The target is an oxidoreductase from Pseudomonadota.

Target sequence: MSETIAFIVRLPARHDHVRDLEQGLLEVLDAMAGEPDFVTTYLHQPPDDPDTFVLYEVWACSREHFMQHHLGKPYRQAYEAQLPQWLRAERSIEFLDLKRSYHAALAEAA

Starting binder sequence: NNDSAERARLAAELRKLLERLRRRGRNRYVADELEEMMEKAEKESVEASVEELKKLIRIAKMFLGEQ

Here is the predicted structure of the unmutated complex.
Amino acid sequence: MSETIAFIVRLPARHDHVRDLEQGLLEVLDAMAGEPDFVTTYLHQPPDDPDTFVLYEVWACSREHFMQHHLGKPYRQAYEAQLPQWLRAERSIEFLDLKRSYHAALAEAA
Amino acid sequence: NNDSAERARLAAELRKLLERLRRRGRNRYVADELEEMMEKAEKESVEASVEELKKLIRIAKMFLGEQ
């Protein structure tokens, strides 16, 4: 586990299924946030297209490991089975090579 | 033998799915990764290759929006 990967996911929901998709997605995100390899995810909606969800995800594993182990997790199965009926266009993933990250220092409780 | 023939059929099916994925824009990155995984799987024992290829086909179908 010497790799860190990042990717952008776009999920263009059908208007009458945007809440269904969001609910299913949040259940997956809540479960996957507990994985040892999970680093962070930011979930977005573009203001001009609120039926689309955009995620930026970072994982401490290889792309192969993510594909082999995390895409098949039981908590994803219901979501993946339902997702095609909720989308108006195909889901997309754009893999990125993480070059560097910067984080603001947060004040810790003393 | 039967496992070798099954491996060949699954590899051919996966290659067709990857071609479809590559025609769909941004998902070419997924197709490229699945192809690398397929190549690694084909270097394993015939039985292990068959099981891995089935998994890769399921993943490809997820991104195509198929059952």
């Amino acid at each position: 586990m010497s790799e860190t990967i990042a990717f952008i996911v776009r999920l263009p929901a059908r208007h009458d299924h945007v809440r269904d998709l969001e609910q299913g997605l949040l259940e997956v995100l809540d479960a996957m946030a507990g994985e040892p390899d999970f680093v962070t995810t930011y979930l977005h909606q573009p203001p001009d297209d609120p039926d689309t969800f955009v995620l930026y995800e970072v994982w401490a594993c290889s792309r192969e490991h993510f594909m082999q182990h995390h895409l098949g997790k039981p908590y994803r199965q219901a979501y993946e089975a339902q997702l095609p009926q909720w989308l108006r266009a195909e889901r997309s993933i754009e893999f990125l090579d993480l070059k560097r990250s910067y984080h603001a220092a947060l004040a810790e409780a003393a | 033998n039967n496992d070798s023939a099954e491996r060949a059929r699954l590899a051919a099916e996966l290659r067709k799915l990857l071609e479809r994925l590559r025609r769909r824009g941004r998902n070419r990155y997924v197709a490229d990764e699945l192809e690398e995984m397929m190549e690694k799987a084909e270097k394993e024992s015939v039985e292990a290759s068959v099981e891995e290829l089935k998994k890769l086909i399921r993943i490809a179908k997820m991104f195509l929006g198929e059952q």

All structures here are computed, and every statement about binding is a prediction drawn from a modeled interface, not a measurement.

## Candidate 1: E33K

E33K reverses a charge in the binder's second helix. The starting design has no dependable placement on the target, so Glu33 has no assignable partners. The variant is predicted to be a worse binder. It too lacks a placement, leaving the decline unexplained, and the start remains the working design.

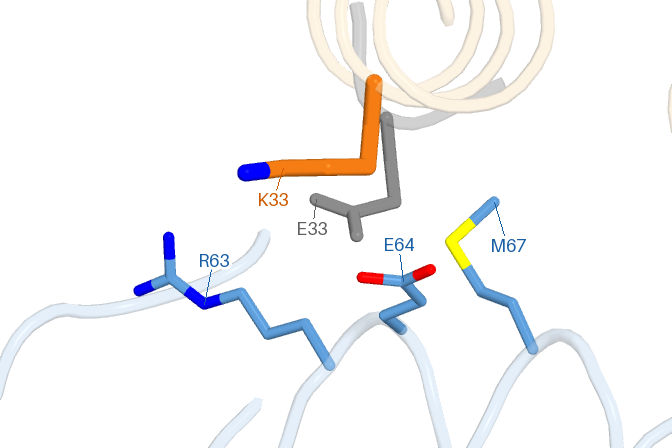
E33K beside the target's Arg63, Glu64 and Met67, with the old side chain gray, the new one orange and target residues blue. Dashes in these pictures mark polar contacts in a single prediction; the text follows the consensus of the predictions, so the two can differ.

## Candidate 2: R26D, K40L, E52M, Q67M

The loop substitutions R26D and Q67M accompany K40L in helix 2 and E52M in helix 3, all at positions without known contacts. When they are introduced, predicted binding weakens. No credible complex emerges to suggest why, and the set is dropped.

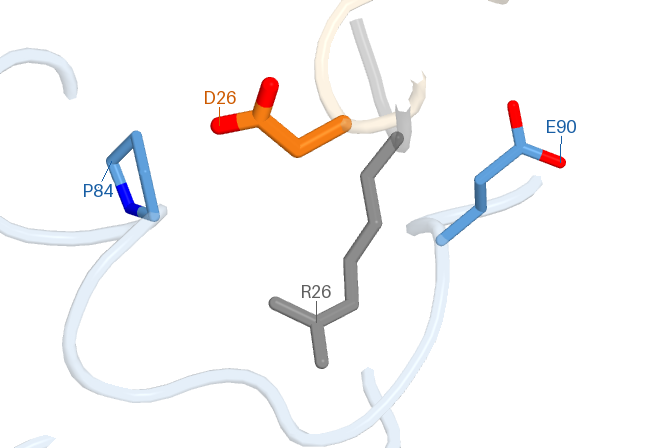
R26D near the target's Pro84 and Glu90, with the old binder laid onto the new pose.

## Candidate 3: R24F

R24F puts an aromatic ring in place of a helix 1 arginine with no established partner. The substitution spares predicted affinity. The binder's position is still uncertain, and Arg24 stays.

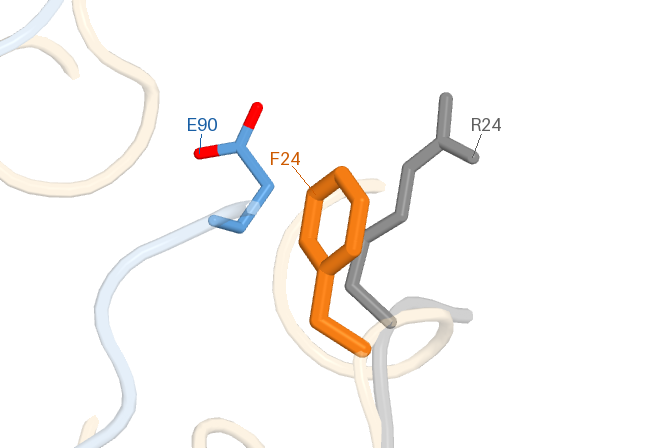
R24F near the target's Glu90.

## Candidate 4: N27V, M37F, F63I, G65S

N27V and G65S alter loops, while M37F and F63I reshape hydrophobic side chains in helices 2 and 3. None of the original residues has a defined contact. Swapping these in is expected to leave a weaker binder. Docking remains unresolved, so no cause can be assigned, and none is kept.

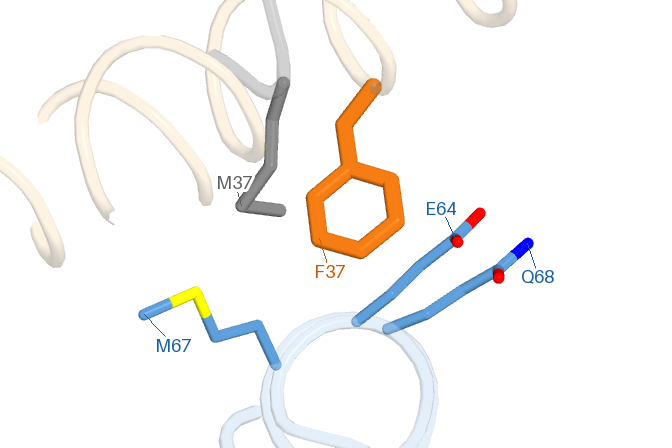
M37F near the target's Glu64, Met67 and Gln68.

## Candidate 5: Y29Q

Y29Q replaces a helix 2 tyrosine, again without known partners, with a flexible amide. The variant is predicted to be a better binder and becomes the working design. A well-defined complex now appears, in which Gln29 packs against the target's Phe95 and hydrogen-bonds to its backbone. Glutamine plausibly suits this strand because its amide can pair with exposed backbone groups where a bulky ring may fit poorly.

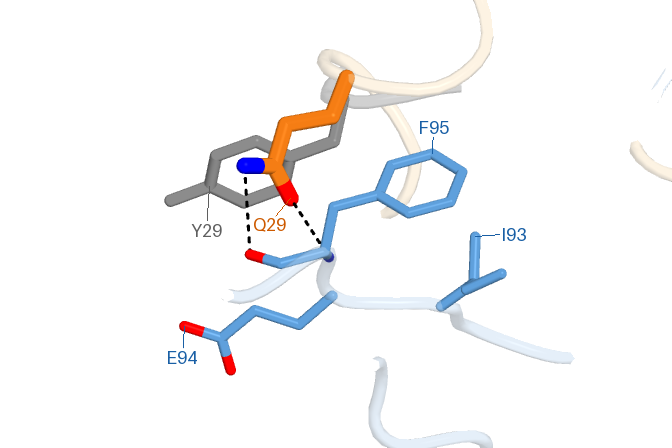
Y29Q beside the target's Ile93, Glu94 and Phe95.

## Candidate 6: M37H, F63D

M37H changes a methionine resting on the target's Glu64, Met67 and Gln68, and F63D a ring lying against its Leu71, Arg91 and Ile93. With both introduced, predicted binding falls sharply. The complex loses definition, probably because polar groups replace hydrophobic packing, though the two effects cannot be separated. Both are discarded.

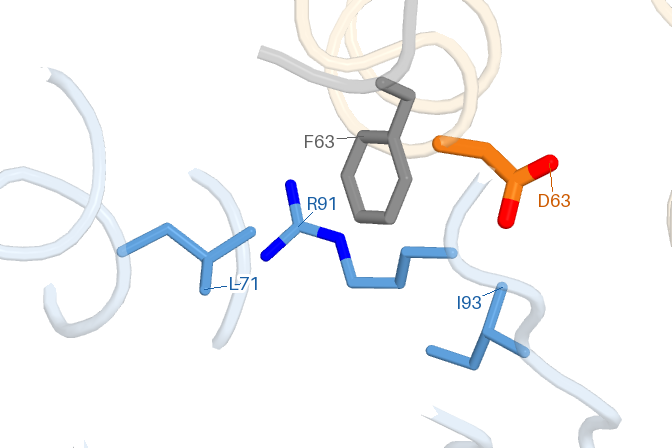
F63D with the target's Leu71, Arg91 and Ile93.

## Candidate 7: Q29M, E33Y, E52T, F63D

This candidate combines Q29M, E33Y, E52T and F63D. On the target, the outgoing Gln29 bonds to the Phe95 backbone, Glu33 touches Arg63 and Met67, Glu52 hydrogen-bonds to Gln68, and Phe63 meets Leu71, Arg91 and Ile93. The combination severely compromises predicted affinity and is dropped. No reliable pose survives. Losing the amide and the aromatic ring could each contribute.

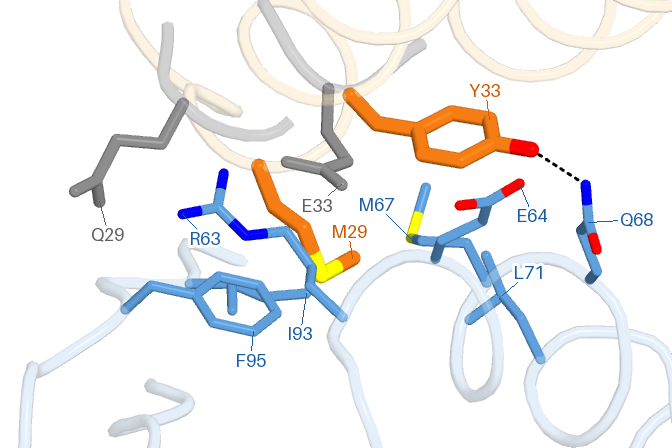
Q29M and E33Y near the target's Arg63, Met67, Ile93 and Phe95.

## Candidate 8: R26N, Q29K, I59R, M62Q

R26N and Q29K alter residues lying on the target's Glu90 and Ser92, and on Phe95, respectively. I59R changes a contact with its Met67, while M62Q changes a residue that touches its Leu71 and Glu80 and bonds to Arg91 through the backbone. Swapping these in is expected to give a much weaker binder. The model can no longer place it, perhaps because charged and polar groups intrude on hydrophobic packing. The working design stands.

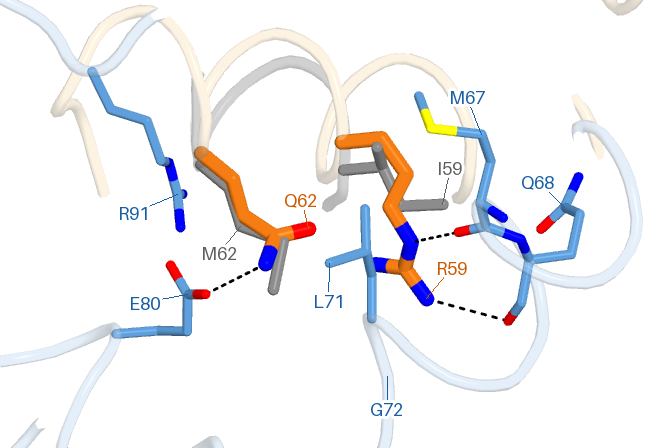
M62Q and I59R near the target's Met67, Leu71, Glu80 and Arg91.

## Candidate 9: E33T

E33T shortens and neutralizes the side chain lying against the target's Arg63 and Met67. The variant is predicted to be a far better binder and is adopted. Thr33 keeps both contacts and adds a hydrogen bond to Arg63. Elsewhere, the binder's Arg26 gains a salt bridge to the target's Glu90, while its Glu36 comes near the like-charged target Glu64. A compact hydroxyl-bearing residue probably lets the helices sit more snugly together.

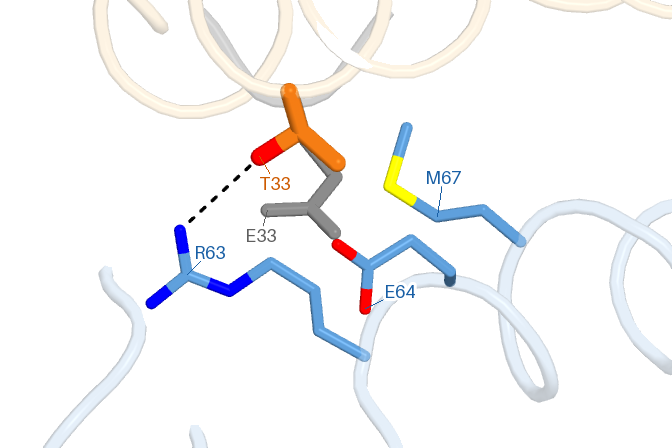
E33T against the target's Arg63, Glu64 and Met67.

## Candidate 10: R26S

R26S shortens the loop residue that packs on the target's Glu90 and Ser92 and forms the new salt bridge. When it is introduced, predicted binding is essentially unchanged. Ser26 touches both residues and hydrogen-bonds to Glu90, which may compensate for the lost charge pair. Arg26 is retained.

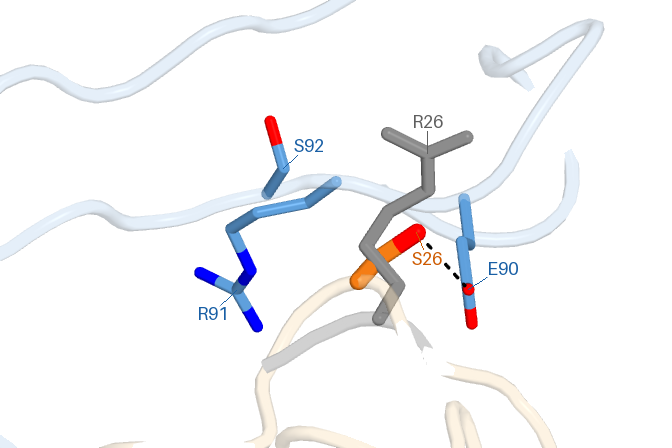
R26S beside the target's Glu90, Arg91 and Ser92.

## Candidate 11: E52A, K55V, L56Q, R58M

E52A, K55V, L56Q and R58M all lie in helix 3. Of the outgoing residues, only Glu52 makes a steady contact, a hydrogen bond to the target's Gln68. Together they boost predicted affinity and enter the working design.

That glutamine now receives a backbone hydrogen bond from Ala52, packing from Val55 and a hydrogen bond from Gln56, while Met58 covers the target's Gly72. The binder's Met37 and Ile59 register added packing on the target's Met67 and Leu71, respectively, and Phe63 leaves Leu71. Fuller enclosure of this target helix probably explains the gain, though no single substitution can be credited.

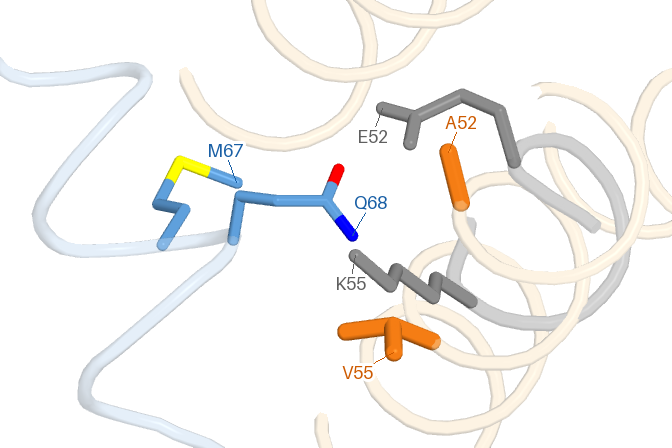
E52A and K55V beside the target's Met67 and Gln68.

## Candidate 12: D3Y

D3Y changes a residue near the start of helix 1 that has no steady contact with the target. Swapping it in is expected to leave an equally good binder. The tyrosine finds no partner either, and is not kept.

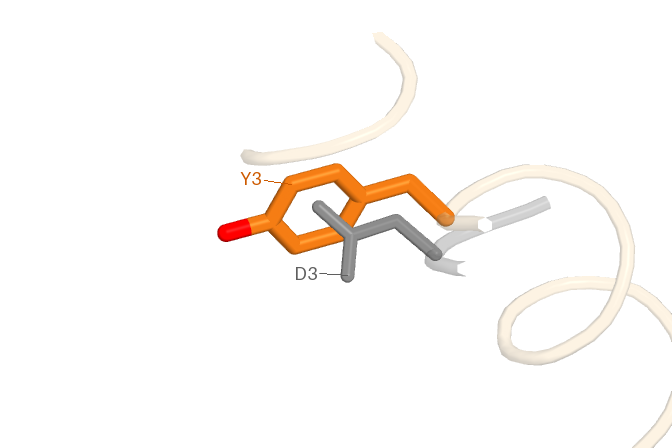
D3Y, with no target residue close enough to draw.

## Candidate 13: R26S

R26S returns in the updated working design, where Arg26 rests on the target's Glu90 and Ser92. The variant is predicted to bind about as well. Serine again hydrogen-bonds to Glu90, this time without touching Ser92, suggesting that neither length nor charge is essential here. Arg26 stays.

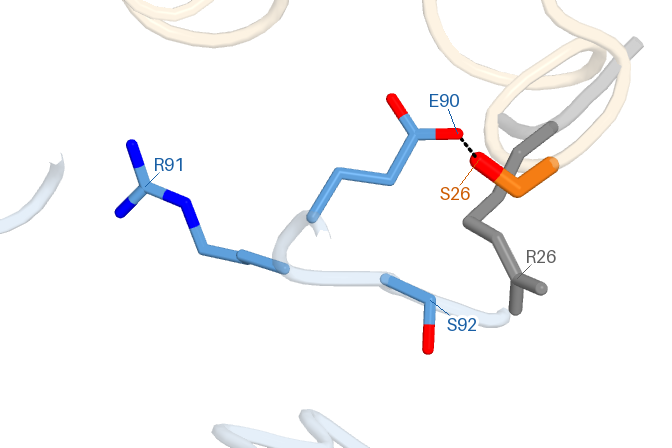
R26S in the updated design, with the target's Glu90, Arg91 and Ser92.

## Candidate 14: N27R, L34G

N27R replaces a loop asparagine that hydrogen-bonds to the backbone of the target's Arg91 and Ile93 and packs on its Ser92. L34G removes a side chain touching the target's Met67. With both introduced, predicted binding is greatly weakened, and the pair is dropped. The pose becomes uncertain. Arginine may be unable to reproduce the short amide's bonds, and glycine both forfeits packing and tends to destabilize helices.

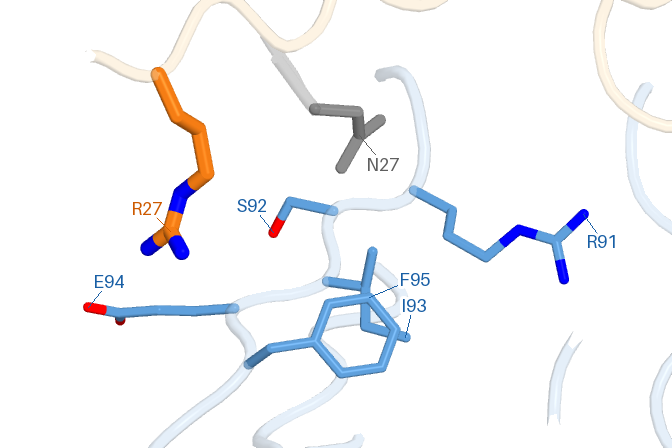
N27R along the target's Arg91 to Phe95, with the variant laid onto the earlier pose.

## Candidate 15: E51K, V55T

In helix 3, E51K reverses a charge with no steady partner, and V55T adds polarity to a residue touching the target's Gln68. The pair spares predicted affinity and is not carried forward. Lys51 remains free, while Thr55 packs on Gln68, probably because it closely matches valine in shape.

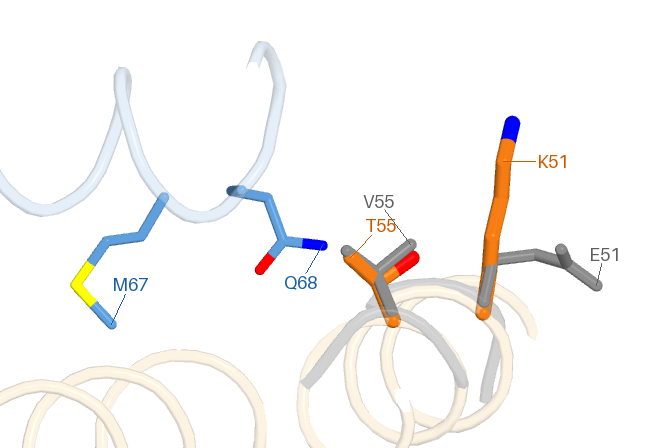
V55T and E51K near the target's Met67 and Gln68.

## Candidate 16: R26Q, L34D, I59F, F63Y

This candidate carries R26Q, L34D, I59F and F63Y. On the target, the outgoing Arg26 meets Glu90 and Ser92, Leu34 meets Met67, Ile59 meets Met67 and Leu71, and Phe63 meets Arg91 and Ile93. Swapping these in is expected to give a far weaker binder, so they are discarded. No convincing complex remains. A buried aspartate or crowding by larger side chains could be responsible.

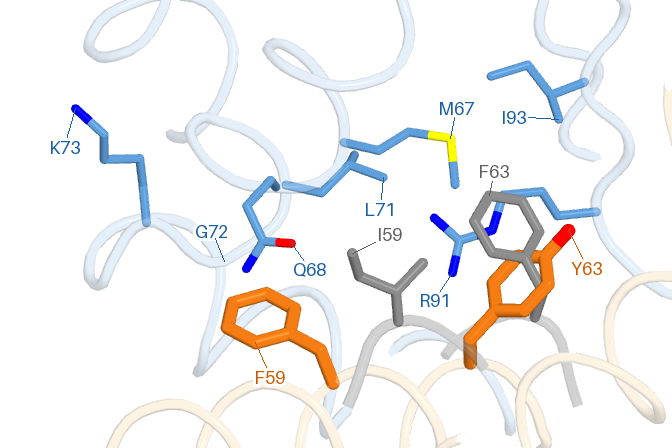
I59F and F63Y near the target's Met67, Leu71, Arg91 and Ile93, with the variant laid onto the earlier pose.

## Candidate 17: T33V, E36M, M58I, G65V

T33V removes the hydroxyl bonded to the target's Arg63, and E36M the charge near its Glu64. M58I changes the residue covering the target's Gly72, and G65V a loop glycine grazing its Pro84. The variant is predicted to be a much worse binder and is set aside. Its placement is unresolved. The missing hydrogen bond or a stiffened loop may outweigh any relief of repulsion.

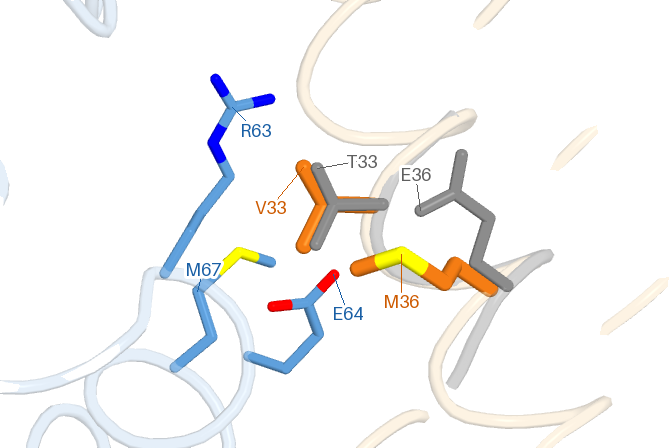
T33V and E36M near the target's Arg63, Glu64 and Met67, with the variant laid onto the earlier pose.

## Candidate 18: E36R, I59V

E36R reverses the charge facing the target's Glu64, and I59V trims a side chain touching its Met67 and Leu71. When both are introduced, predicted binding improves, and they are kept. Arg36 forms a salt bridge with Glu64, although it also approaches the target's positive Arg63. Val59 retains only the Leu71 contact. Turning repulsion into attraction is a likely reason for the gain, but neither substitution is tested alone.

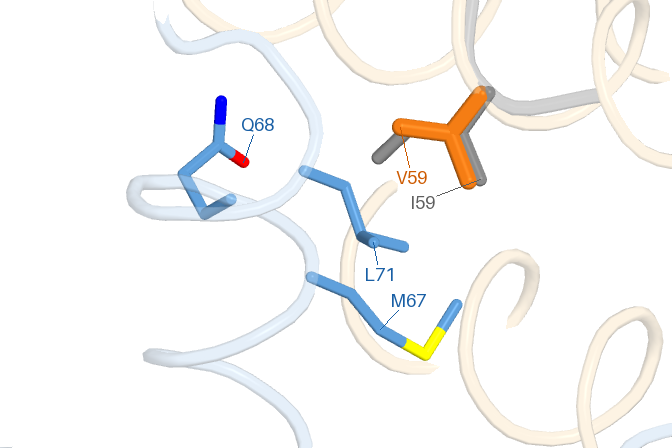
I59V beside the target's Met67, Gln68 and Leu71.

## The resulting design

Candidate 18 is the best overall, with a confidently modeled interface and far better predicted binding than the start. It carries Y29Q, E33T, E36R, E52A, K55V, L56Q, R58M and I59V.

Final binder sequence: NNDSAERARLAAELRKLLERLRRRGRNRQVADTLERMMEKAEKESVEASVEALKVQIMVAKMFLGEQ

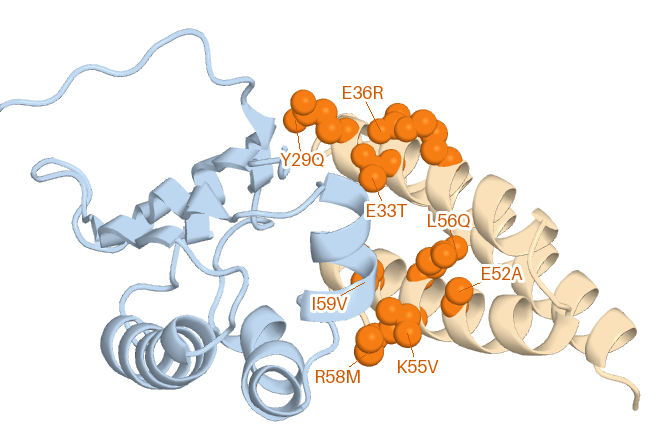
The final complex, with the target pale blue, the binder pale orange and side chains that differ from the start as orange spheres.

## What the target wants

The predictions favor a hydrophobic center, with binder Leu34, Met37, Val59, Met62 and Phe63 covering the target's Met67, Leu71 and Ile93. Beside it, amides at binder positions 27 and 29 satisfy the target's strand backbone, and a small hydroxyl-bearing residue at 33 bonds to its Arg63. Gln29 and Thr33 have the clearest support, each having helped alone.

Around this center, the models favor arginine at binder position 36 opposite the target's Glu64, and uncharged residues at 52, 55, 56 and 58 around its Gln68 and Gly72. The binder's Arg24 and Arg26 pair with the target's Glu90, although serine serves equally at 26.

The predictions argue against charging or enlarging the hydrophobic center, replacing the two amides, or losing the threonine hydroxyl, though these warnings rest mostly on combined substitutions.